# Nanobody mutations at the interface with a DUF6894 protein

The target is a DUF6894 domain-containing protein from Brevundimonas.

Target sequence: MATYDFIVSGVDPEMALQSVASSDADAWREAVLFLSEILRERPVREGGAFLLEIIVRNEGREVCRVCASSG

Starting nanobody (numbered sequentially, like the target): DVQLVESGGGLVQAGGSLRVSCAASGRTDSRLDTGWFRQAPGKEREFVAAIIWSNGNTYYADSVKGRFTISRDSAKNTVYLQMNSLKPEDTAVYYCAAWSFRRGFVPITPEGADYWGQGTQVTVSS

Predicted structure:
């Protein structure tokens, strides 16, 4: 079990969060699931392409990035 | 709507202890995660500690680990922050915060919190 940082951009306001996961793969899966919840519960904004991104880190080491975009 | 009311702040000597409380009311039958932020004069509001409703997991800023303990009394809808071994740099207004997240994510920046209390002053004299 380790604490992972989740840096969320493409939302207003941008934010940082933490969660505990048992492995890098589990942290990746949690990021994917969180991204999907953001998409489900937030209206899509008109007026251009968007990019929603979550960067996953463990003690400064980048584990992965997950993103969704429209354009 | 949810209201958060902090209490228990005050003046304490360095090395001393203090417990602050956050009582939640309103639509509090939902599973709100709760935490504490603090703001010293001239500084940004910073994360202190959090407790996750669903599993009781706790999170702490590095600056308070081993000294502060967050706990919860679900029957009273109240979250406590026990602050031991207090230092002058712990002087700040302590804000209770709550949020509705899935999967137990904890906001460590203020922008992720949905509800805020009015704050309670903690002053640690040297």
């Amino acid at each position: 079990m380790a604490t992972y940082d989740f840096i969320v951009s493409g939302v207003d306001p941008e934010m940082a969060l933490q969660s505990v996961a048992s492995s890098d793969a589990d942290a990746w899966r949690e990021a994917v699931l969180f991204l999907s919840e953001i998409l489900r519960e937030r209206p899509v904004r008109e007026g251009g392409a968007f990019l929603l991104e979550i960067i996953v880190r463990n003690e400064g080491r980048e584990v992965c990035r997950v993103c969704a975009s429209s354009g | 709507d949810v209201q958060l009311v902090e209490s228990g702040g005050g003046l304490v000597q360095a090395g001393g202890s203090l417990r602050v409380s956050c009582a939640a009311s309103g639509r509090t039958d939902s599973r709100l995660d709760t935490g504490w932020f603090r703001q010293a004069p001239g500084k940004e509001r910073e994360f202190v500690a959090a407790i996750i409703w669903s599993n009781g997991n706790t999170y702490y800023a590095d600056s308070v680990k081993g000294r502060f303990t967050i706990s919860r009394d679900s029957a009273k809808n109240t979250v406590y922050l026990q602050m031991n071994s207090l230092k002058p740099e712990d002087t700040a207004v302590y804000y209770c915060a709550a949020w509705s997240f899935r999967r137990g994510f904890v906001p460590i920046t203020p922008e992720g919190a949905d509800y805020w209390g009015q704050g309670t002053q903690v002053t640690v004299s040297s």

All structures here, and every gain, loss or lack of change, were computed rather than measured.

## CDR3 along the target's strand and loop

The first mutant, G104Y in the nanobody's CDR3, had lower predicted affinity than the starting design. G104 had only grazed target Q18 and S19, and with tyrosine there, no reliable binding arrangement emerged. Glycine needs little room and permits unusual backbone angles, either of which may have mattered. The mutation was dropped.

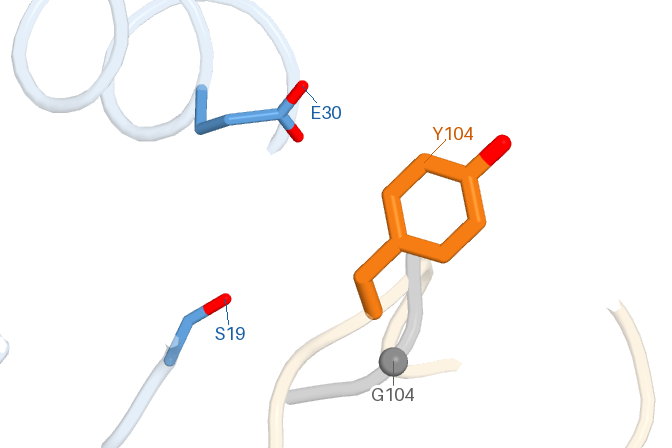
G104Y is shown near target S19 and E30, with the old side chain in gray, the new one in orange and target residues in blue. Throughout, dashed lines are the polar contacts of just the one model drawn; the text counts only contacts that most of the models share.

P107R, also made in the starting design, was predicted to be deleterious. The proline had rested lightly against A16 and L17 of the target's strand, whereas the arginine mutant could not be placed with confidence. Proline restricts the backbone, so it may have helped shape the loop in a way that a long, flexible, charged residue could not.

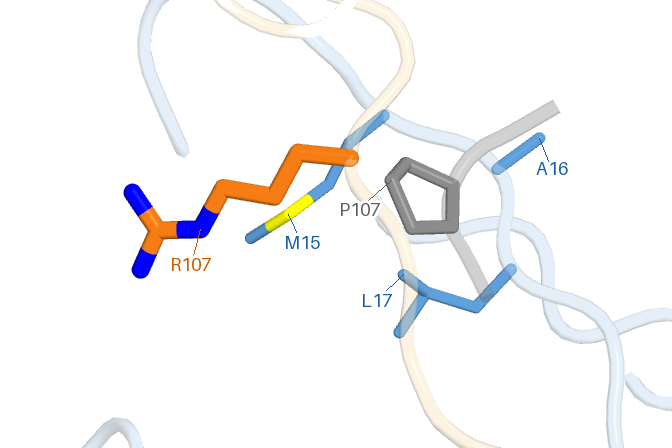
P107R is shown with target M15, A16 and L17.

For E111G, the predicted effect was positive. The glutamate had packed against P13 in a target loop, while glycine just brushed P13, E14 and M15. Removing bulk, or a negative charge near target E14, may have let CDR3 settle more comfortably. This mutant became the best design so far, the basis and comparison for what followed.

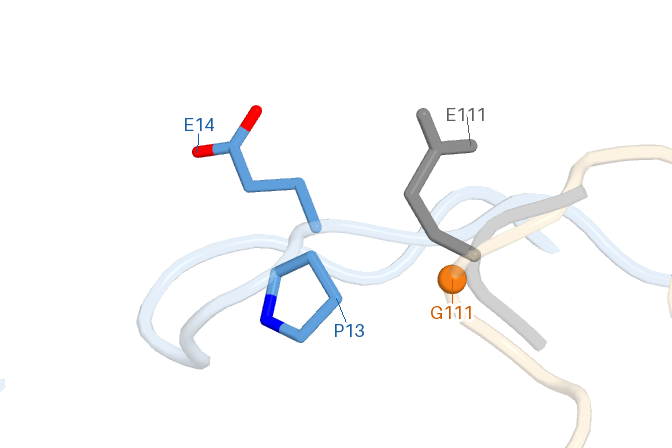
E111G is shown beside target P13 and E14.

G111Y, at the same position, lowered predicted affinity. Tyrosine replaced glycine's light touches with packing on target P13. Elsewhere, nanobody Y59 gained contact with target Q18, and nanobody R103 lost contact with target F34. Since glutamate and tyrosine both fared worse than glycine, the site seemed to prefer a small residue. Glycine stayed.

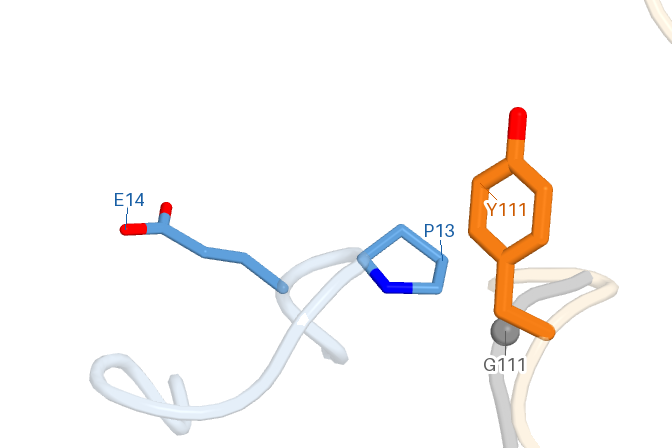
G111Y is shown beside target P13 and E14.

I108T was predicted to be neutral. Isoleucine had packed on target A16, L17 and Q18 and made a backbone-to-backbone hydrogen bond with A16. Threonine kept that bond and the Q18 packing, trading the rest for further hydrogen bonding to the A16 backbone. The polar gain may have offset the lost packing, and I108 was retained.

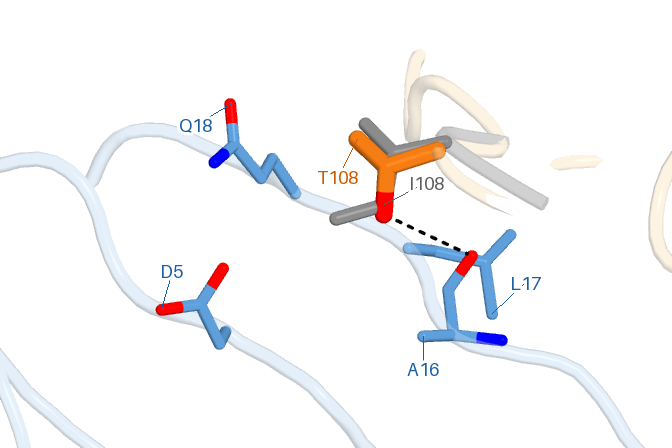
I108T is shown with target D5, A16, L17 and Q18.

## CDR3 at the target's helix and loop

With R102K + G111S, predicted affinity was higher. In the best design so far, R102 had lain on target L17 and F34. Lysine instead packed on the helix residue E37, despite the like charge of target R40 nearby, and nanobody F101 took over L17 and F34. Nanobody R103 lost its F34 contact, and P107 its L17 contact. S111 packed on target P13 and hydrogen-bonded to the E14 backbone. Either mutation could have contributed, and both were carried forward.

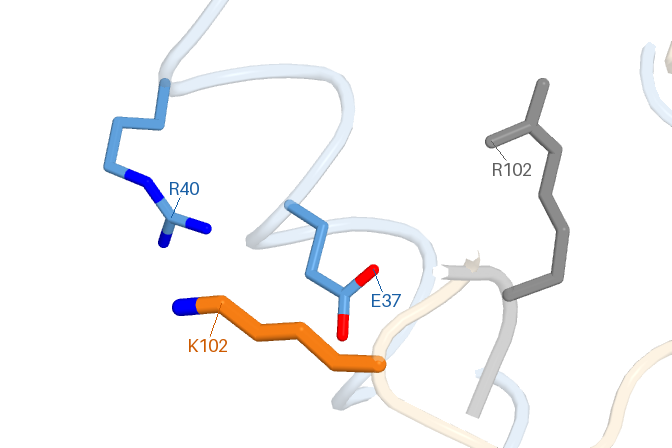
R102K is shown near target E37 and R40, with the previous binder overlaid on the new pose.

The predicted effect of F105Y + S111A was negative. F105 had sat between strand and helix, against target F6, L17, S19, E30 and F34. Tyrosine hydrogen-bonded to E30 but no longer packed on F6. A111 touched target P13 and M15 but lacked serine's bond to E14. Burying a hydroxyl may have cost more than its bonds returned, although the mutations were not tested apart. Neither was kept.

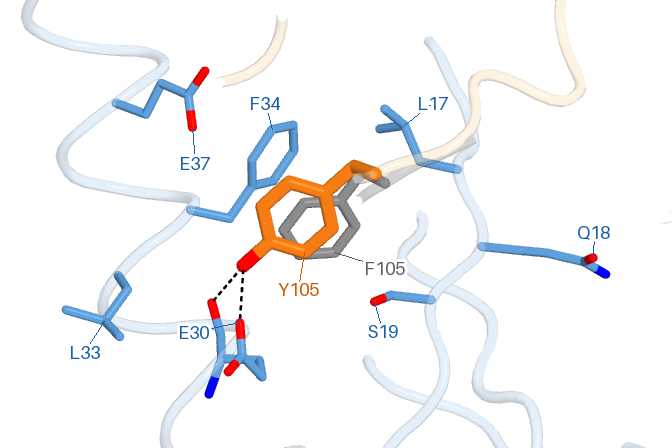
F105Y is shown among target L17, S19, E30 and F34.

R103Y + S111Y was predicted to be deleterious. R103 had packed on target E30 and L33 and formed a salt bridge with E30, while the uncharged tyrosine kept only L33. Y111 packed on target P13 and M15 without bonding to E14. The lost charge pair and the bulk at 111 were both plausible causes, and the pair was discarded.

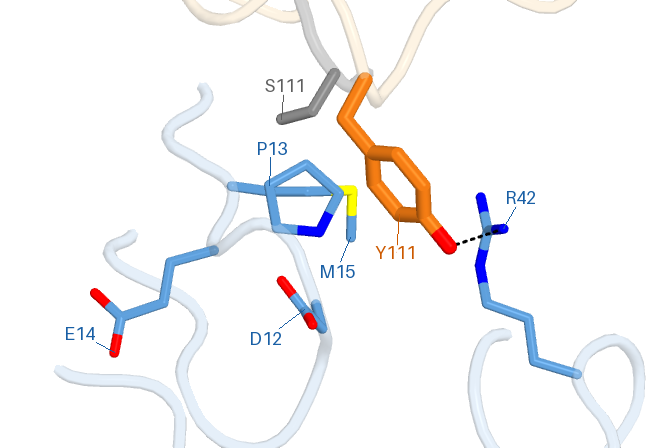
S111Y is shown with target P13, E14 and M15.

K102R, restoring the original arginine, gave lower predicted affinity. Like lysine, it packed on target E37 close to R40, and it even added a salt bridge to E37. The contacts therefore did not explain the loss. This single mutation did show that lysine was favored in this background, so K102 stayed.

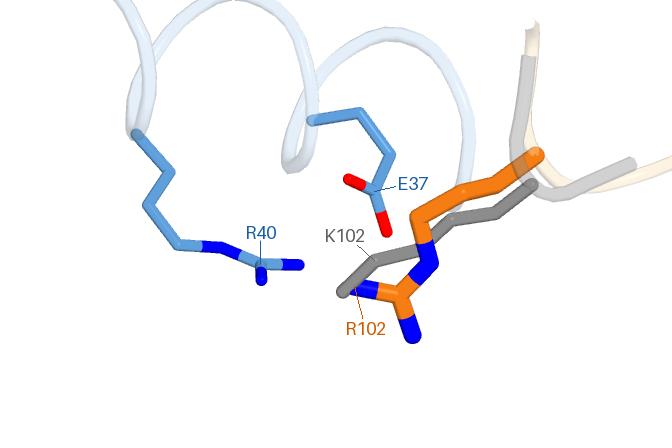
K102R is shown near target E37 and R40.

For K102L + S111E, the predicted effect was negative. Leucine left target E37 for F34, which nanobody R103 also reached, while nanobody F101 lost both L17 and F34. E111 kept the packing on target P13 but not the bond to E14, and nanobody T109 lost its backbone pairing with target A16. Leucine may have competed with F101 for the hydrophobic surface, though glutamate had already fared poorly at 111. Both were dropped.

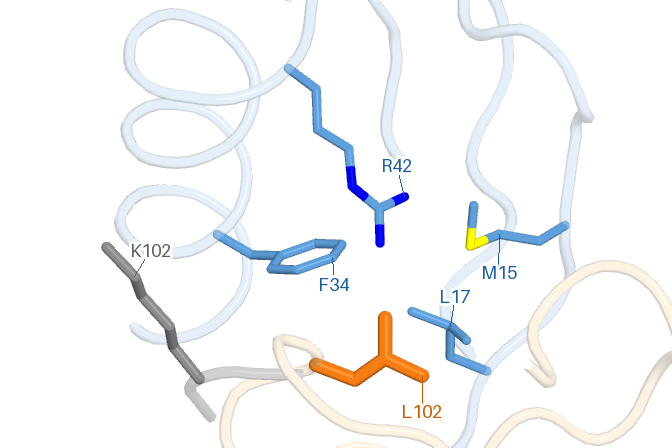
K102L is shown with target M15, L17 and F34, with the previous binder overlaid on the new pose.

R103N + F105H made predicted affinity much lower, and no dependable complex was obtained. Asparagine could not replace arginine's salt bridge to target E30. Histidine is smaller and more polar than the phenylalanine that had covered target F6, L17 and F34. Changing both probably undermined the center of the interface, and neither was adopted.

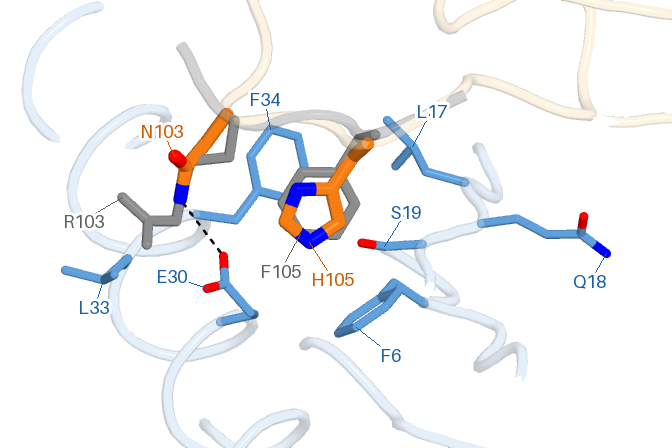
R103N + F105H is shown with target F6, L17, E30, L33 and F34.

## The strand edge and the hydrophobic surface beside it

I108L + T109P was predicted to be strongly deleterious. Both original residues had packed on target A16 and hydrogen-bonded to its backbone, with I108 also reaching L17 and Q18. The mutant's position on the target was uncertain. Proline has no backbone NH to donate, and leucine lacks isoleucine's strand-favoring branch near the backbone, so either could have disturbed the pairing. The pair was set aside.

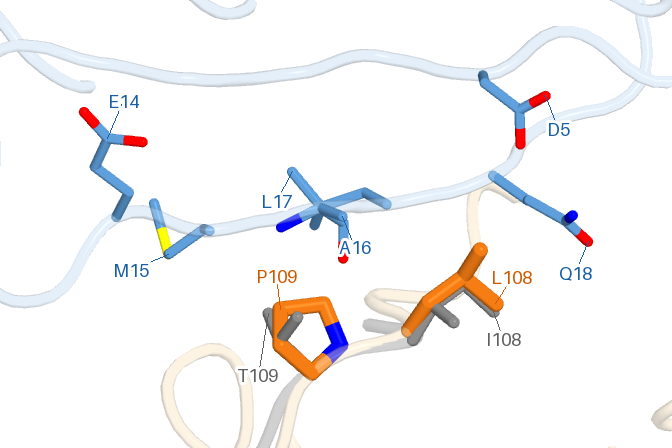
I108L + T109P is shown along target A16, L17 and Q18, with the mutant overlaid on the earlier design's pose.

F105E + P107V had a large negative predicted effect, again without a trustworthy pose. Glutamate put a negative charge where F105 had met hydrophobic residues and the acidic target E30. Valine removed the proline ring next to target A16 and L17. The charge seemed the likelier problem, but P107 had also resisted replacement earlier. Both original residues stayed.

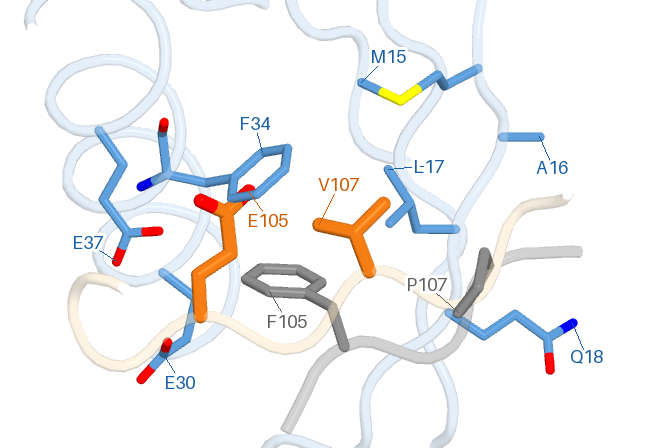
F105E + P107V is shown with target A16, L17, E30 and F34, with the mutant overlaid on the earlier design's pose.

With F101V + R103L, predicted affinity fell sharply, and the nanobody could not be positioned reliably. Valine has less reach than the ring that had packed on target L17 and F34. Leucine might have suited target L33, but could not form a salt bridge with E30. Hydrophobicity alone was apparently not enough, and the mutant was dropped.

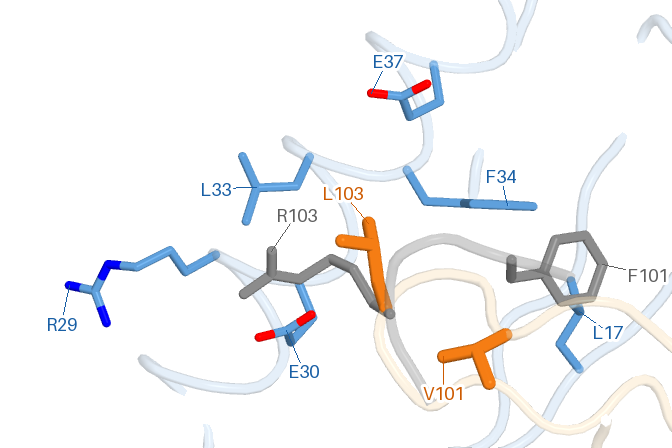
F101V + R103L is shown with target L17, E30, L33 and F34.

K102R + I108T was predicted to be deleterious. This time arginine made no lasting contact in place of lysine's packing on target E37. T108 kept the backbone bond to target A16 and the packing on Q18, but lost packing on A16 and L17, and nanobody P107 now met L17. The earlier single mutants pointed to arginine as the likelier cause. Neither mutation was kept.

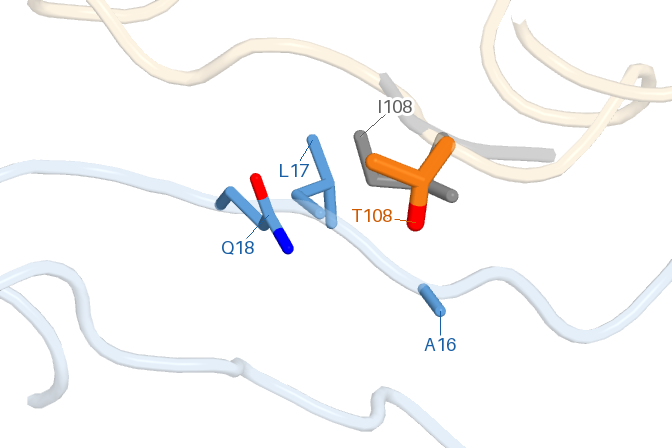
I108T is shown with target A16, L17 and Q18.

## CDR2 and the flanks of CDR3

The predicted effect of W53S + S111G was positive. Position 53, in CDR2, had no steady contact with the target as either residue. G111 gave up serine's bond to target E14 and only skimmed P13, E14 and M15. Nanobody Y59 gained packing on target Q18, and F101 on M15, while T109 lost its packing and backbone pairing with A16. The loops may have shifted to a better fit, but the credit could not be divided. This became the best design so far.

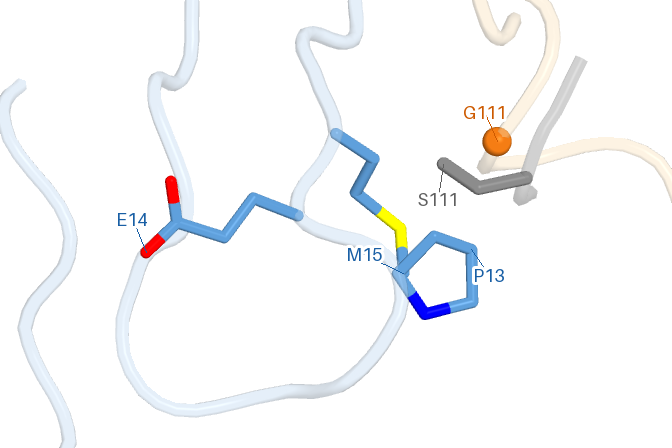
S111G is shown with target P13, E14 and M15.

K102R + G112L gave much lower predicted affinity and no credible binding arrangement. Lysine had packed on target E37, and G112 had lightly touched target M15. Arginine at 102 had been unfavorable before, though less severely, so leucine may have added crowding or backbone strain. Both mutations were discarded.

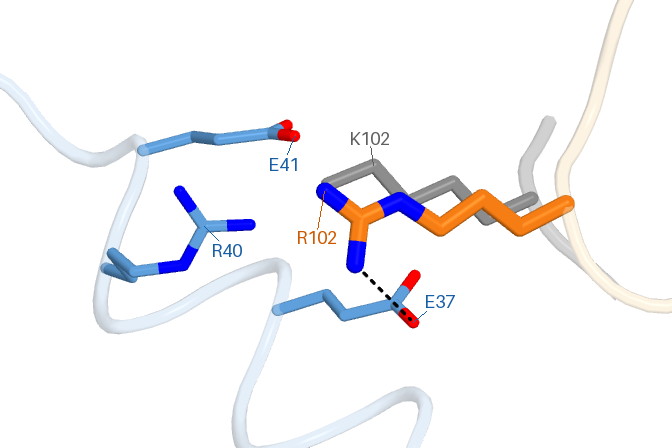
K102R is shown near target E37, R40 and E41.

Y59K + T109K was predicted to be beneficial. Y59, in CDR2, had packed along target Q18, S19 and V20, whereas lysine packed on Q18 and hydrogen-bonded to it. K109 packed on target A16 in place of threonine's hydrogen bond, and nanobody R103 gained a salt bridge to target E37. The added positive charge may have suited this acidic target, though neither lysine was tested alone. Both were kept.

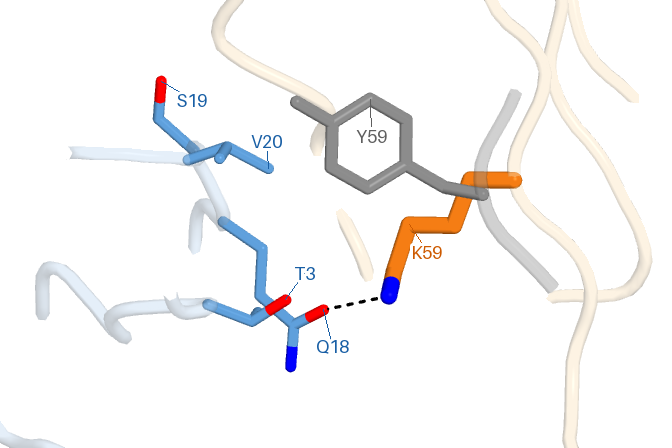
Y59K is shown with target T3, Q18, S19 and V20.

## What this target wants from a binder

The best design overall carried W53S + Y59K + R102K + T109K + E111G. Its predicted affinity was much higher than that of the starting design, and its interface was modelled with moderate confidence.

Final nanobody: DVQLVESGGGLVQAGGSLRVSCAASGRTDSRLDTGWFRQAPGKEREFVAAIISSNGNTKYADSVKGRFTISRDSAKNTVYLQMNSLKPEDTAVYYCAAWSFKRGFVPIKPGGADYWGQGTQVTVSS

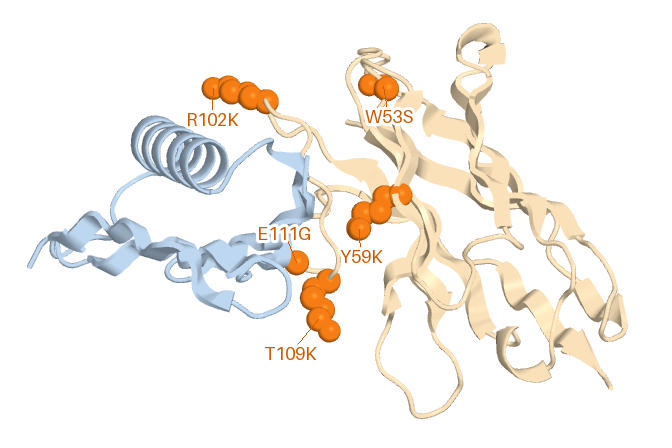
The final complex is shown with the target in pale blue, the binder in pale orange and side chains that differ from the start as orange spheres.

The predictions favored phenylalanines at nanobody positions 101 and 105, covering target L17 and F34, with F101 extending to M15 and F105 to F6 and S19. At the helix, they favored R103, paired with target E30 and E37, and lysine over arginine at 102. Support for F101, R103 and F105 came from their contacts and from double mutants.

Along the strand, the favored designs paired the backbones of nanobody V106 and I108 with target Q18 and A16, and position 108 tolerated threonine. G104 and P107 were best left alone. At the edges, the predictions favored a small residue at 111 and the lysine pair at 59 and 109.

They argued against bulk at 104 and 111, and probably at 112. They also disfavored mutants with a polar residue at 105, no positive charge at 103, or proline at 109. An extra hydrogen bond or salt bridge did not by itself ensure higher predicted affinity.